Mutating a minibinder against monothiol glutaredoxin-S5

The starting design is a helical minibinder of 78 residues, which sets its second and third helices against monothiol glutaredoxin-S5 from Pentapetalae.

Target sequence: MENLQKMISEKSVVIFSKNSCCMSHTIKTLFLDFGVNPTIYELDEINIGREIEQALAQLGCSPTVPVVFIGGQLVGGANQVMSLHLNRSLVPMLKRAGALWL

Starting design: SIERLKKVAEKLMREVGLEDSEEGQFMYNMLKRLEKAKSDEELFREFFRLFERFFIFMFKQNGKDVSKVKSLFKEAMN

The two are predicted to dock like this:
Amino acid sequence: MENLQKMISEKSVVIFSKNSCCMSHTIKTLFLDFGVNPTIYELDEINIGREIEQALAQLGCSPTVPVVFIGGQLVGGANQVMSLHLNRSLVPMLKRAGALWL
Amino acid sequence: SIERLKKVAEKLMREVGLEDSEEGQFMYNMLKRLEKAKSDEELFREFFRLFERFFIFMFKQNGKDVSKVKSLFKEAMN
């Protein structure tokens, strides 16, 4: 849990992802298209991936990736990110977090 | 149009066997929300491209021919 809080708070956009996940790929692509460079943790590649999944579950995140944090705040998974974009709320959130400049 | 996109997405989802998956629910939910915002042409085009890249990724992972995906999305856009 303490490692998760540090990972979330150190960077403006943090994505917990898996290389095998098409939804994770879609969300990563969306951020790159904006010119945002998210900090990505590929849970299927890192030794503590299972521990991180358990910690995310304690925060109410499902076992599925992606899990997105912006400005230290949980946004949610792929559906939540896309909903914010459809409502034109995602870019303002990124700007407030310092991840995207005008 | 949104109707063309839905038909293409449903066809491609069946081809990779993801109809009843979390990926299928993700796509269904996005189509539903995009339908509510259908007057926003720029947003529609952005999502259209994202769906195409989503299916290209899925077809590559399943060893399938990505040219079919590109062809169907090209037709649906026009």
């Amino acid at each position: 849990m303490e490692n998760l809080q540090k990972m979330i708070s150190e960077k403006s956009v943090v994505i917990f992802s898996k290389n095998s996940c098409c939804m994770s790929h879609t969300i990563k692509t969306l951020f790159l298209d904006f010119g945002v460079n998210p900090t990505i943790y590929e849970l299927d590649e890192i030794n503590i991936g299972r521990e991180i999944e358990q910690a995310l579950a304690q925060l109410g995140c499902s076992p599925t990736v992606p899990v997105v944090f912006i400005g230290g705040q949980l946004v949610g998974g792929a559906n939540q990110v896309m909903s914010l974009h459809l409502n034109r709320s995602l870019v303002p959130m990124l700007k407030r977090a310092g991840a995207l400049w005008l | 149009s949104i109707e063309r996109l839905k038909k293409v997405a449903e066809k491609l989802m069946r081809e990779v066997g993801l109809e009843d998956s979390e990926e299928g629910q993700f796509m269904y939910n996005m189509l539903k929300r995009l339908e509510k915002a259908k007057s926003d042409e720029e947003l529609f085009r952005e999502f259209f491209r994202l769906f195409e890249r989503f299916f290209i990724f899925m077809f590559k992972q399943n060893g399938k021919d990505v040219s079919k995906v590109k062809s169907l999305f090209k037709e649906a856009m026009n």

Every structure and every effect on binding here is computed by a prediction model, and none is measured. Target residues are always introduced as such, and all others belong to the binder.

On helix 2, F26 lies across target M23, T26, A78, N79 and M82. On helix 3, L43 and F47 cover target H85 and L86, while F54, F57 and M58 gather around target C22. Salt bridges join D40 to target R88 and R53 to target D33. Each mutant is made from the working design, the best so far, and its mutations are kept only if it improves on that design.

1. L34→K/L43→A: predicted affinity falls far below that of the starting design. No reliable pose emerges. L43 on helix 3 normally rests on target H85 and L86, while L34 on helix 2 has no lasting target contact. Lost nonpolar cover or disturbed packing within the binder could be responsible.

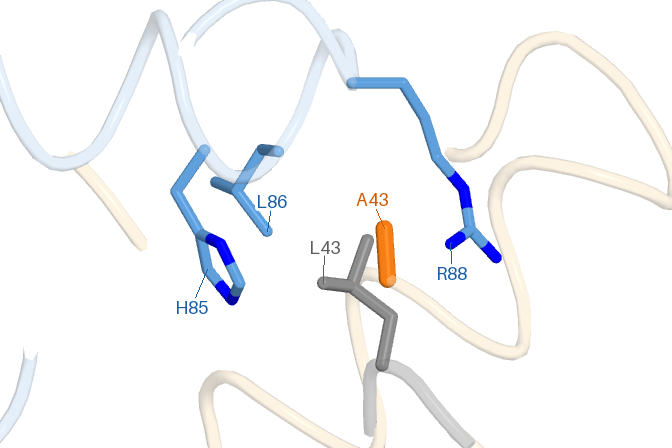
L43→A beside target H85, L86 and R88, with the old side chain gray, the new one orange and target residues blue. Dashes in these pictures mark polar contacts in a single prediction; a bond that most other predictions lack is treated as absent in the text.

2. It seems from the prediction that E22→L/E23→P binds about as strongly as the working design. On helix 2, leucine only grazes target M23 and T64, where E22 sits snugly, and proline keeps the contact of E23 with target C22. Neither carboxylate appears essential.

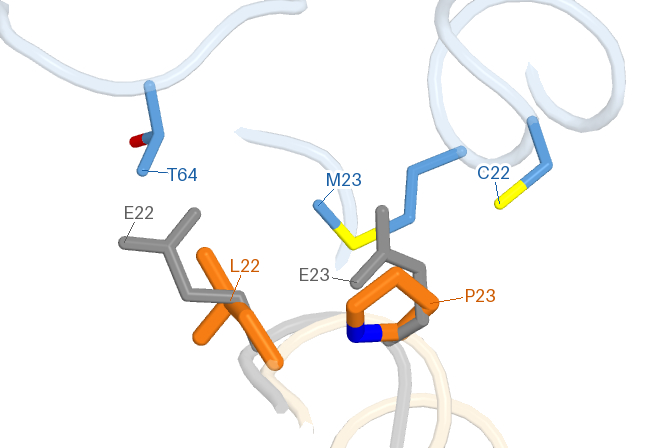
E22→L/E23→P beside target C22, M23 and T64.

3. F47→R looks like a large step backward in predicted binding. The phenylalanine nestles among target M82, H85 and L86, but with arginine the model cannot place the binder with confidence. Burying a charge on this largely nonpolar patch is probably costly.

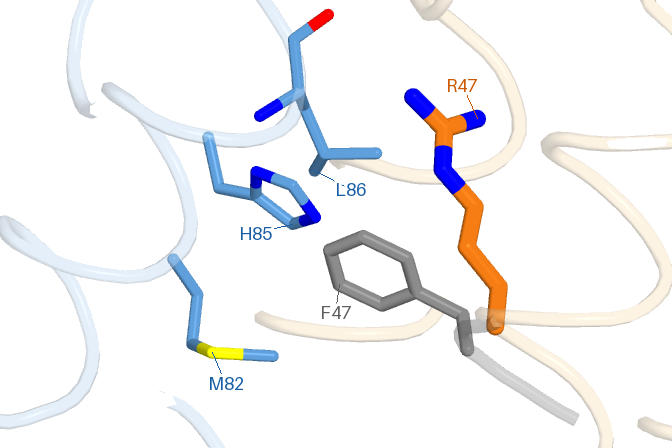
F47→R, laid onto the earlier design's pose, beside target M82, H85 and L86.

4. The modelled interaction between the target and E22→D/F57→Q is essentially unaffected. The shorter aspartate only brushes target M23 and T64. On helix 3, F57 spans target S20, C21, C22 and H25, whereas glutamine reaches just the histidine, suggesting that the ring's wider coverage is dispensable.

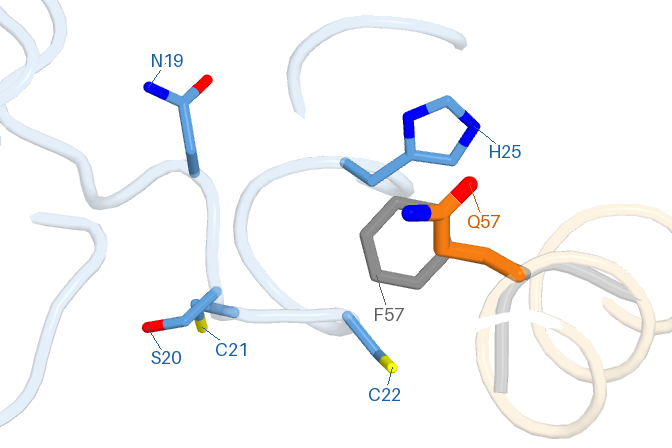
F57→Q beside target N19, S20, C21, C22 and H25.

5. K6→R/K32→D: predicted affinity improves, and this becomes the working design. Neither position, on helices 1 and 2 respectively, steadily touches the target before or after. Elsewhere, N29 gains a hydrogen bond to target N79 and R33 leaves target L86. The contacts offer no direct explanation for the gain.

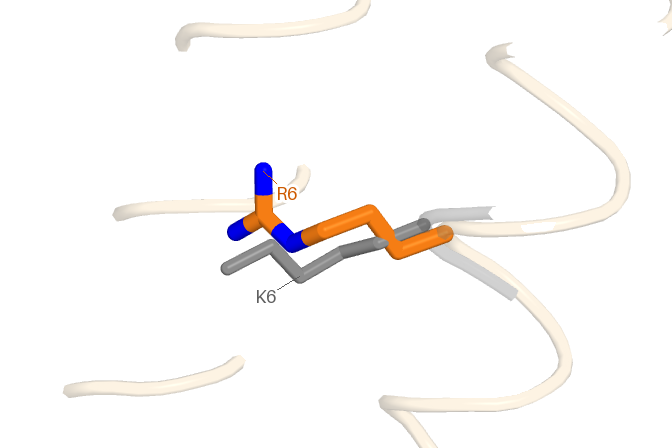
K6→R, with no target residue near enough to draw.

6. It seems that E46→F/F54→L binds less strongly than the working design in the model. On helix 3, F46 trades a hydrogen bond to target H85 for packing against target L30, F34 and H85. L54 keeps the contact with target C22 and adds target M23. The lost hydrogen bond may outweigh the new contacts, though either mutation could be responsible.

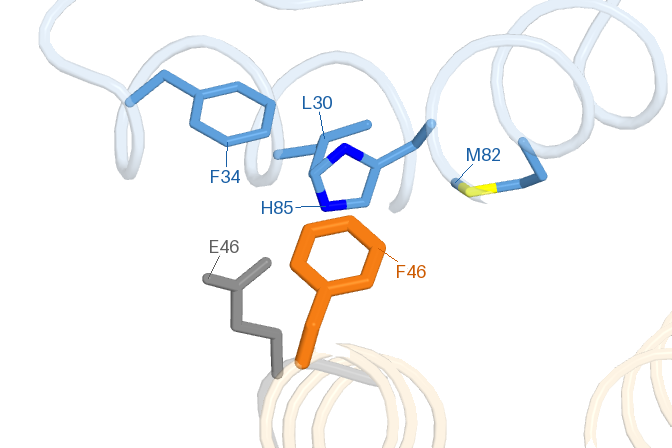
E46→F beside target L30, F34, M82 and H85.

7. E22→Y/M58→F looks like a step backward for computed binding. Tyrosine lies more fully on target M23 and T64, and phenylalanine on helix 3 takes over methionine's contact with target C22, which E23 no longer touches. Crowding near that cysteine is possible, but the contacts do not settle the cause.

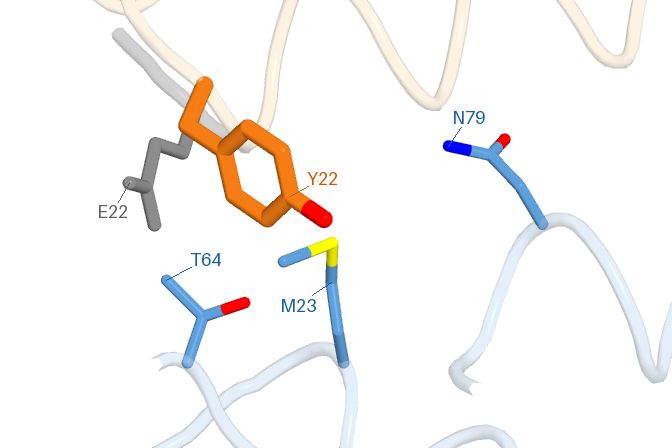
E22→Y beside target M23, T64 and N79.

8. With L34→S/F54→I, the predicted interaction suffers greatly. In the working design L34 skims target L86 and F54 rests on target C22, but the mutant has no dependable pose. Serine and β-branched isoleucine both have modest helix propensity, so the trouble may lie partly within the binder.

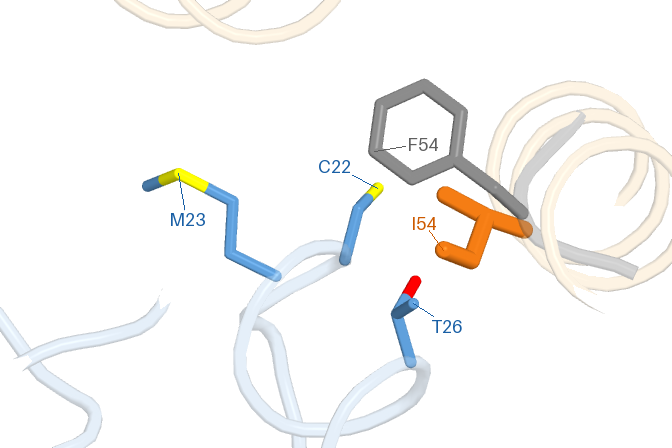
F54→I, laid onto the earlier design's pose, beside target C22, M23 and T26.

9. K74→R: predicted affinity is retained. This helix 4 position keeps its positive charge and makes no persistent target contact with either side chain, so there is little reason to expect a change.

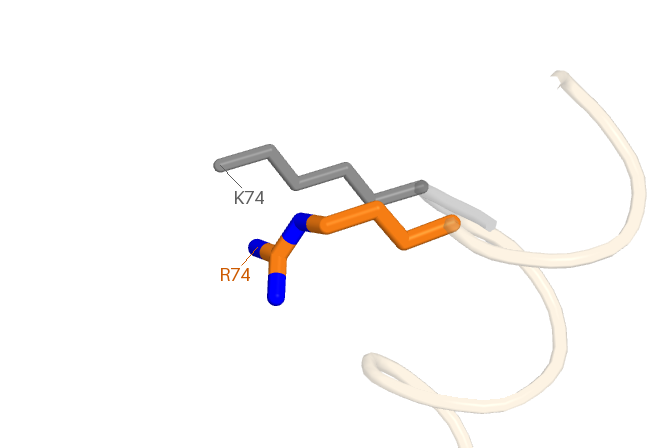
K74→R, with no target residue within drawing distance.

10. It seems that E22→R/L34→A matches the working design in modelled binding strength. Arginine settles against target M23 and T64 and hydrogen bonds to the threonine, while alanine gives up the light touch on target L86. Gains and losses may cancel, but leucine is apparently not required at position 34.

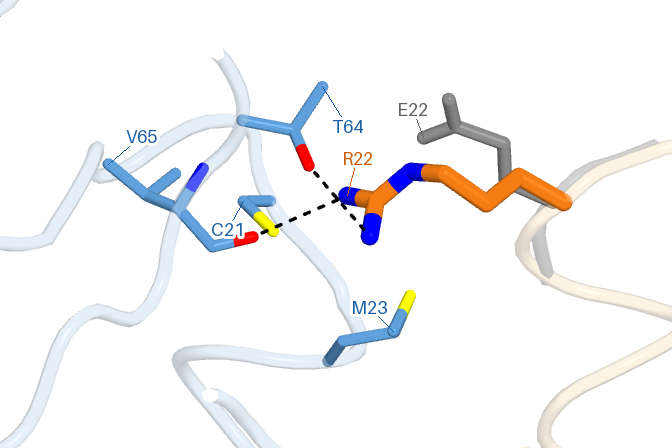
E22→R beside target C21, M23, T64 and V65.

11. Honestly, F26→Q looks like a wash in the prediction. The ring's packing on target M23, A78, N79 and M82 gives way to glancing contacts. Neighbors may compensate, since M30 now meets target M23 and R33 meets target N79 and M82.

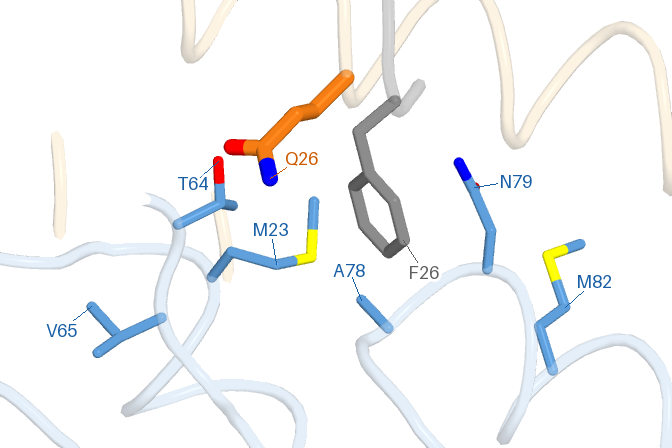
F26→Q beside target M23, T64, V65, A78, N79 and M82.

12. The computed interaction with R53→T/F54→Y is about the same. Threonine on helix 3 still touches target T29 but loses the salt bridge to target D33, while tyrosine keeps target C22 and adds target M23. Either the bridge contributes little or the new packing offsets its loss.

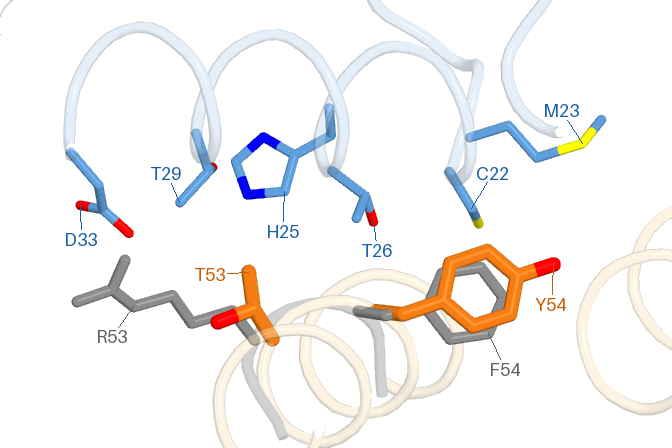
R53→T/F54→Y beside target C22, M23, T29 and D33.

13. N29→L: predicted affinity stays level with the working design. Leucine on helix 2 cannot form asparagine's hydrogen bond to target N79 and makes only faint contact there. That bond alone is therefore unlikely to explain the gain in mutant 5.

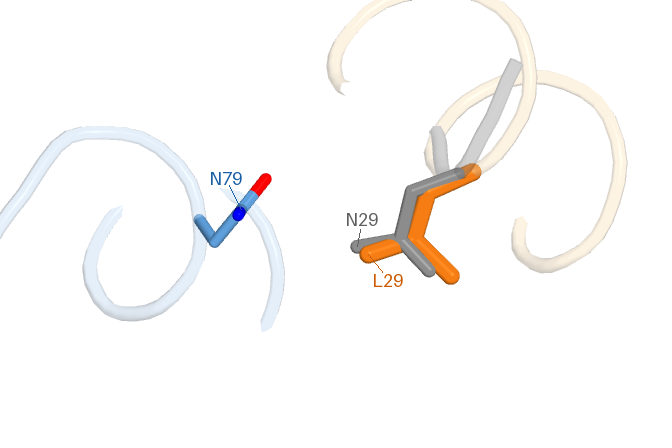
N29→L beside target N79.

14. It seems that F57→Y binds about as strongly as the working design, as modelled. The ring stays on target C22 and H25, and tyrosine adds a hydrogen bond to the backbone of target N19. Such a bond may merely replace one to water.

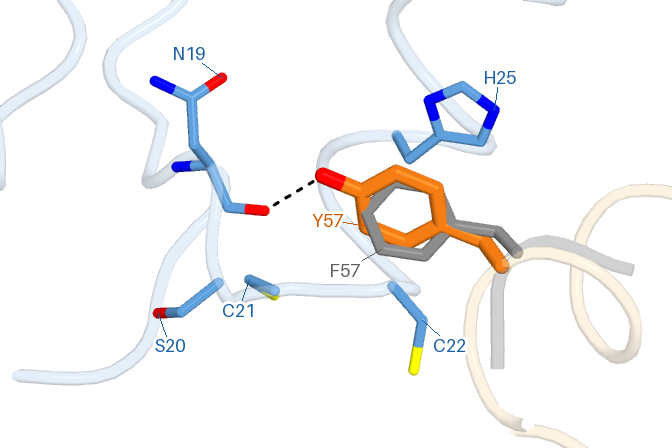
F57→Y beside target N19, S20, C21, C22 and H25.

15. D40→L/E46→K looks like a major setback for predicted binding. The model finds no trustworthy pose. Leucine cannot form the salt bridge from the binder's loop to target R88, and lysine puts a positive charge where E46 hydrogen bonds to target H85. One or both of these polar pairings probably matter.

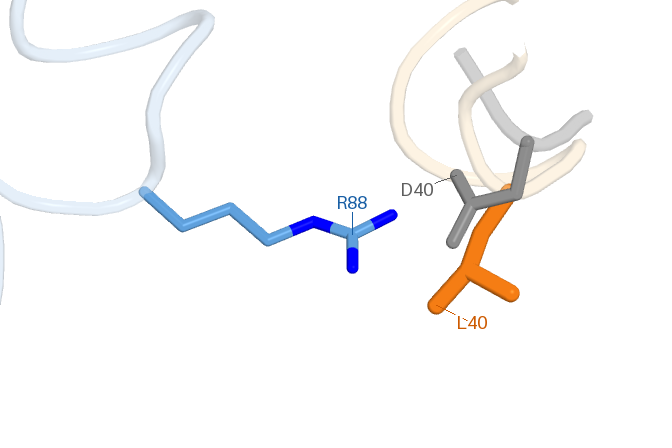
D40→L beside target R88.

16. With R33→L/E46→Q, the predicted interaction benefits greatly, and both mutations join the working design. On helix 2, arginine's hydrogen bond and packing with target S83 give way to leucine lying against target M82 and L86. Glutamine preserves the hydrogen bond to target H85 and also packs against it, while K36 reaches target L86. Leucine plausibly suits this nonpolar patch better, but neither mutation is tested alone.

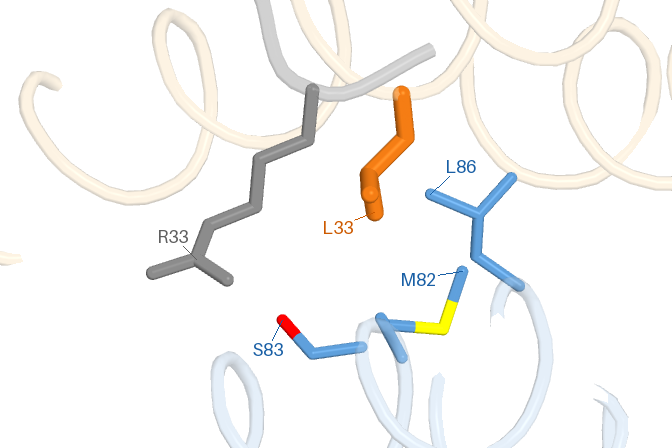
R33→L beside target M82, S83 and L86.

17. L33→Y/F51→L: computed affinity is retained from the new working design. Tyrosine still covers target M82 and L86 and adds a hydrogen bond to the backbone of target N79. Position 51 on helix 3 has no regular target contact in either form. The patch seems to accept a ring as well as leucine.

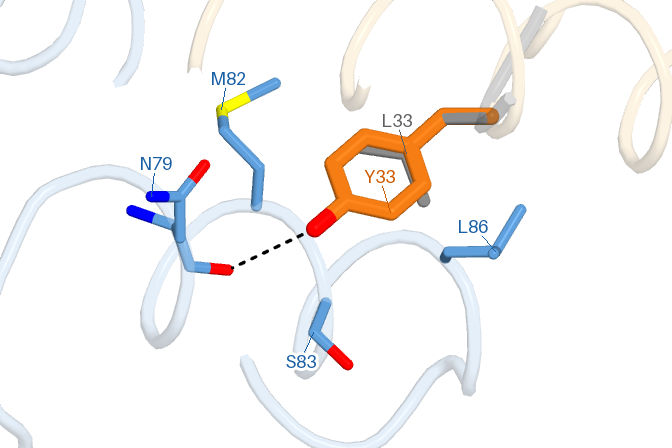
L33→Y beside target N79, M82, S83 and L86.

18. It seems from the prediction that F26→L/L50→F binds far less strongly than the working design. L26 loses the ring's broad contacts and just grazes target N79. On helix 3, F50 keeps target T26 and M82 but exchanges target T29 and L30 for target M23 and I27, and L33 comes off target M82. Since F26→Q is tolerated in an earlier design, bulk at position 50 is the likelier cause, though this is unproven.

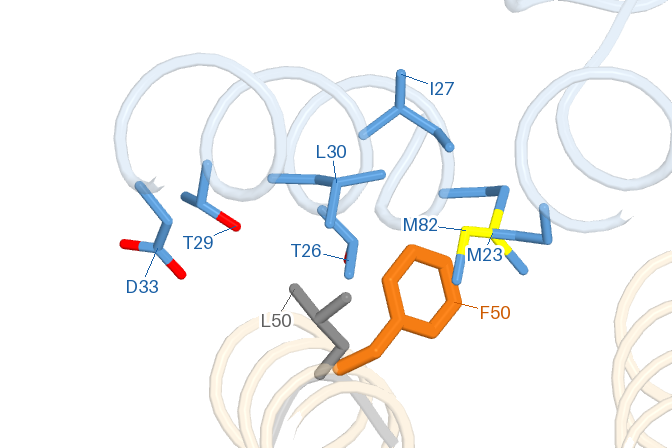
L50→F beside target M23, T26, I27, T29, L30 and M82.

19. The modelled interaction with R53→V benefits, and the mutation is kept. In the working design R53 already lacks its salt bridge and simply leans on target T29, as valine does. A compact nonpolar side chain may make that contact at less cost than a long charged one, although the contacts alone do not explain the gain.

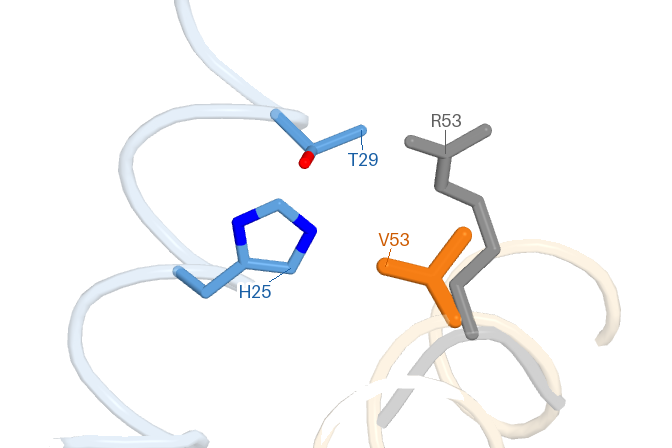
R53→V beside target H25 and T29.

The best design overall is mutant 19, which carries K6→R/K32→D/R33→L/E46→Q/R53→V. Its predicted binding is far better than that of the starting design, and its interface is modelled with confidence.

Final design: SIERLRKVAEKLMREVGLEDSEEGQFMYNMLDLLEKAKSDEELFRQFFRLFEVFFIFMFKQNGKDVSKVKSLFKEAMN

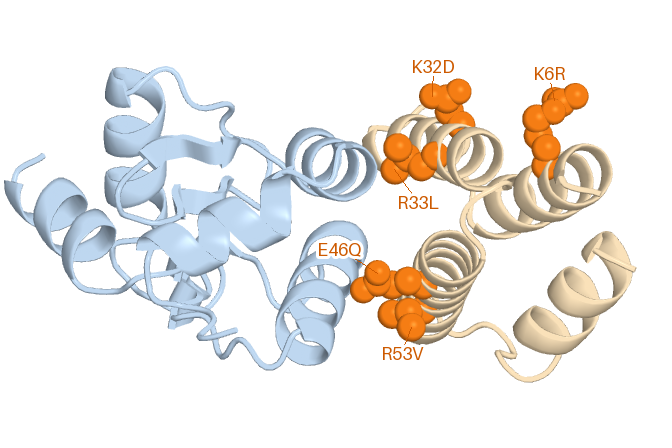
The whole final complex, with the target pale blue, the binder pale orange and side chains that differ from the start as orange spheres.

The predictions favor a binder that covers target M82, H85 and L86 with nonpolar side chains. F47 has the clearest support, and paired mutations point to L43 and to leucine or tyrosine at position 33. They also favor a hydrogen bond partner for target H85 at position 46, such as glutamine, with leucine at 50 and valine at 53 against target T29. D40 is worth keeping, as are F54 and M58 around target C22, and the R6 and D32 pair outside the interface.

Positions 22, 26, 29 and 57 each accept some substitution, and extra hydrogen bonds do not reliably raise predicted affinity. The clearest thing to avoid is arginine at 47. Paired mutations also caution against alanine at 43, lysine or serine at 34, lysine or phenylalanine at 46, phenylalanine at 50, and leucine or isoleucine at 54.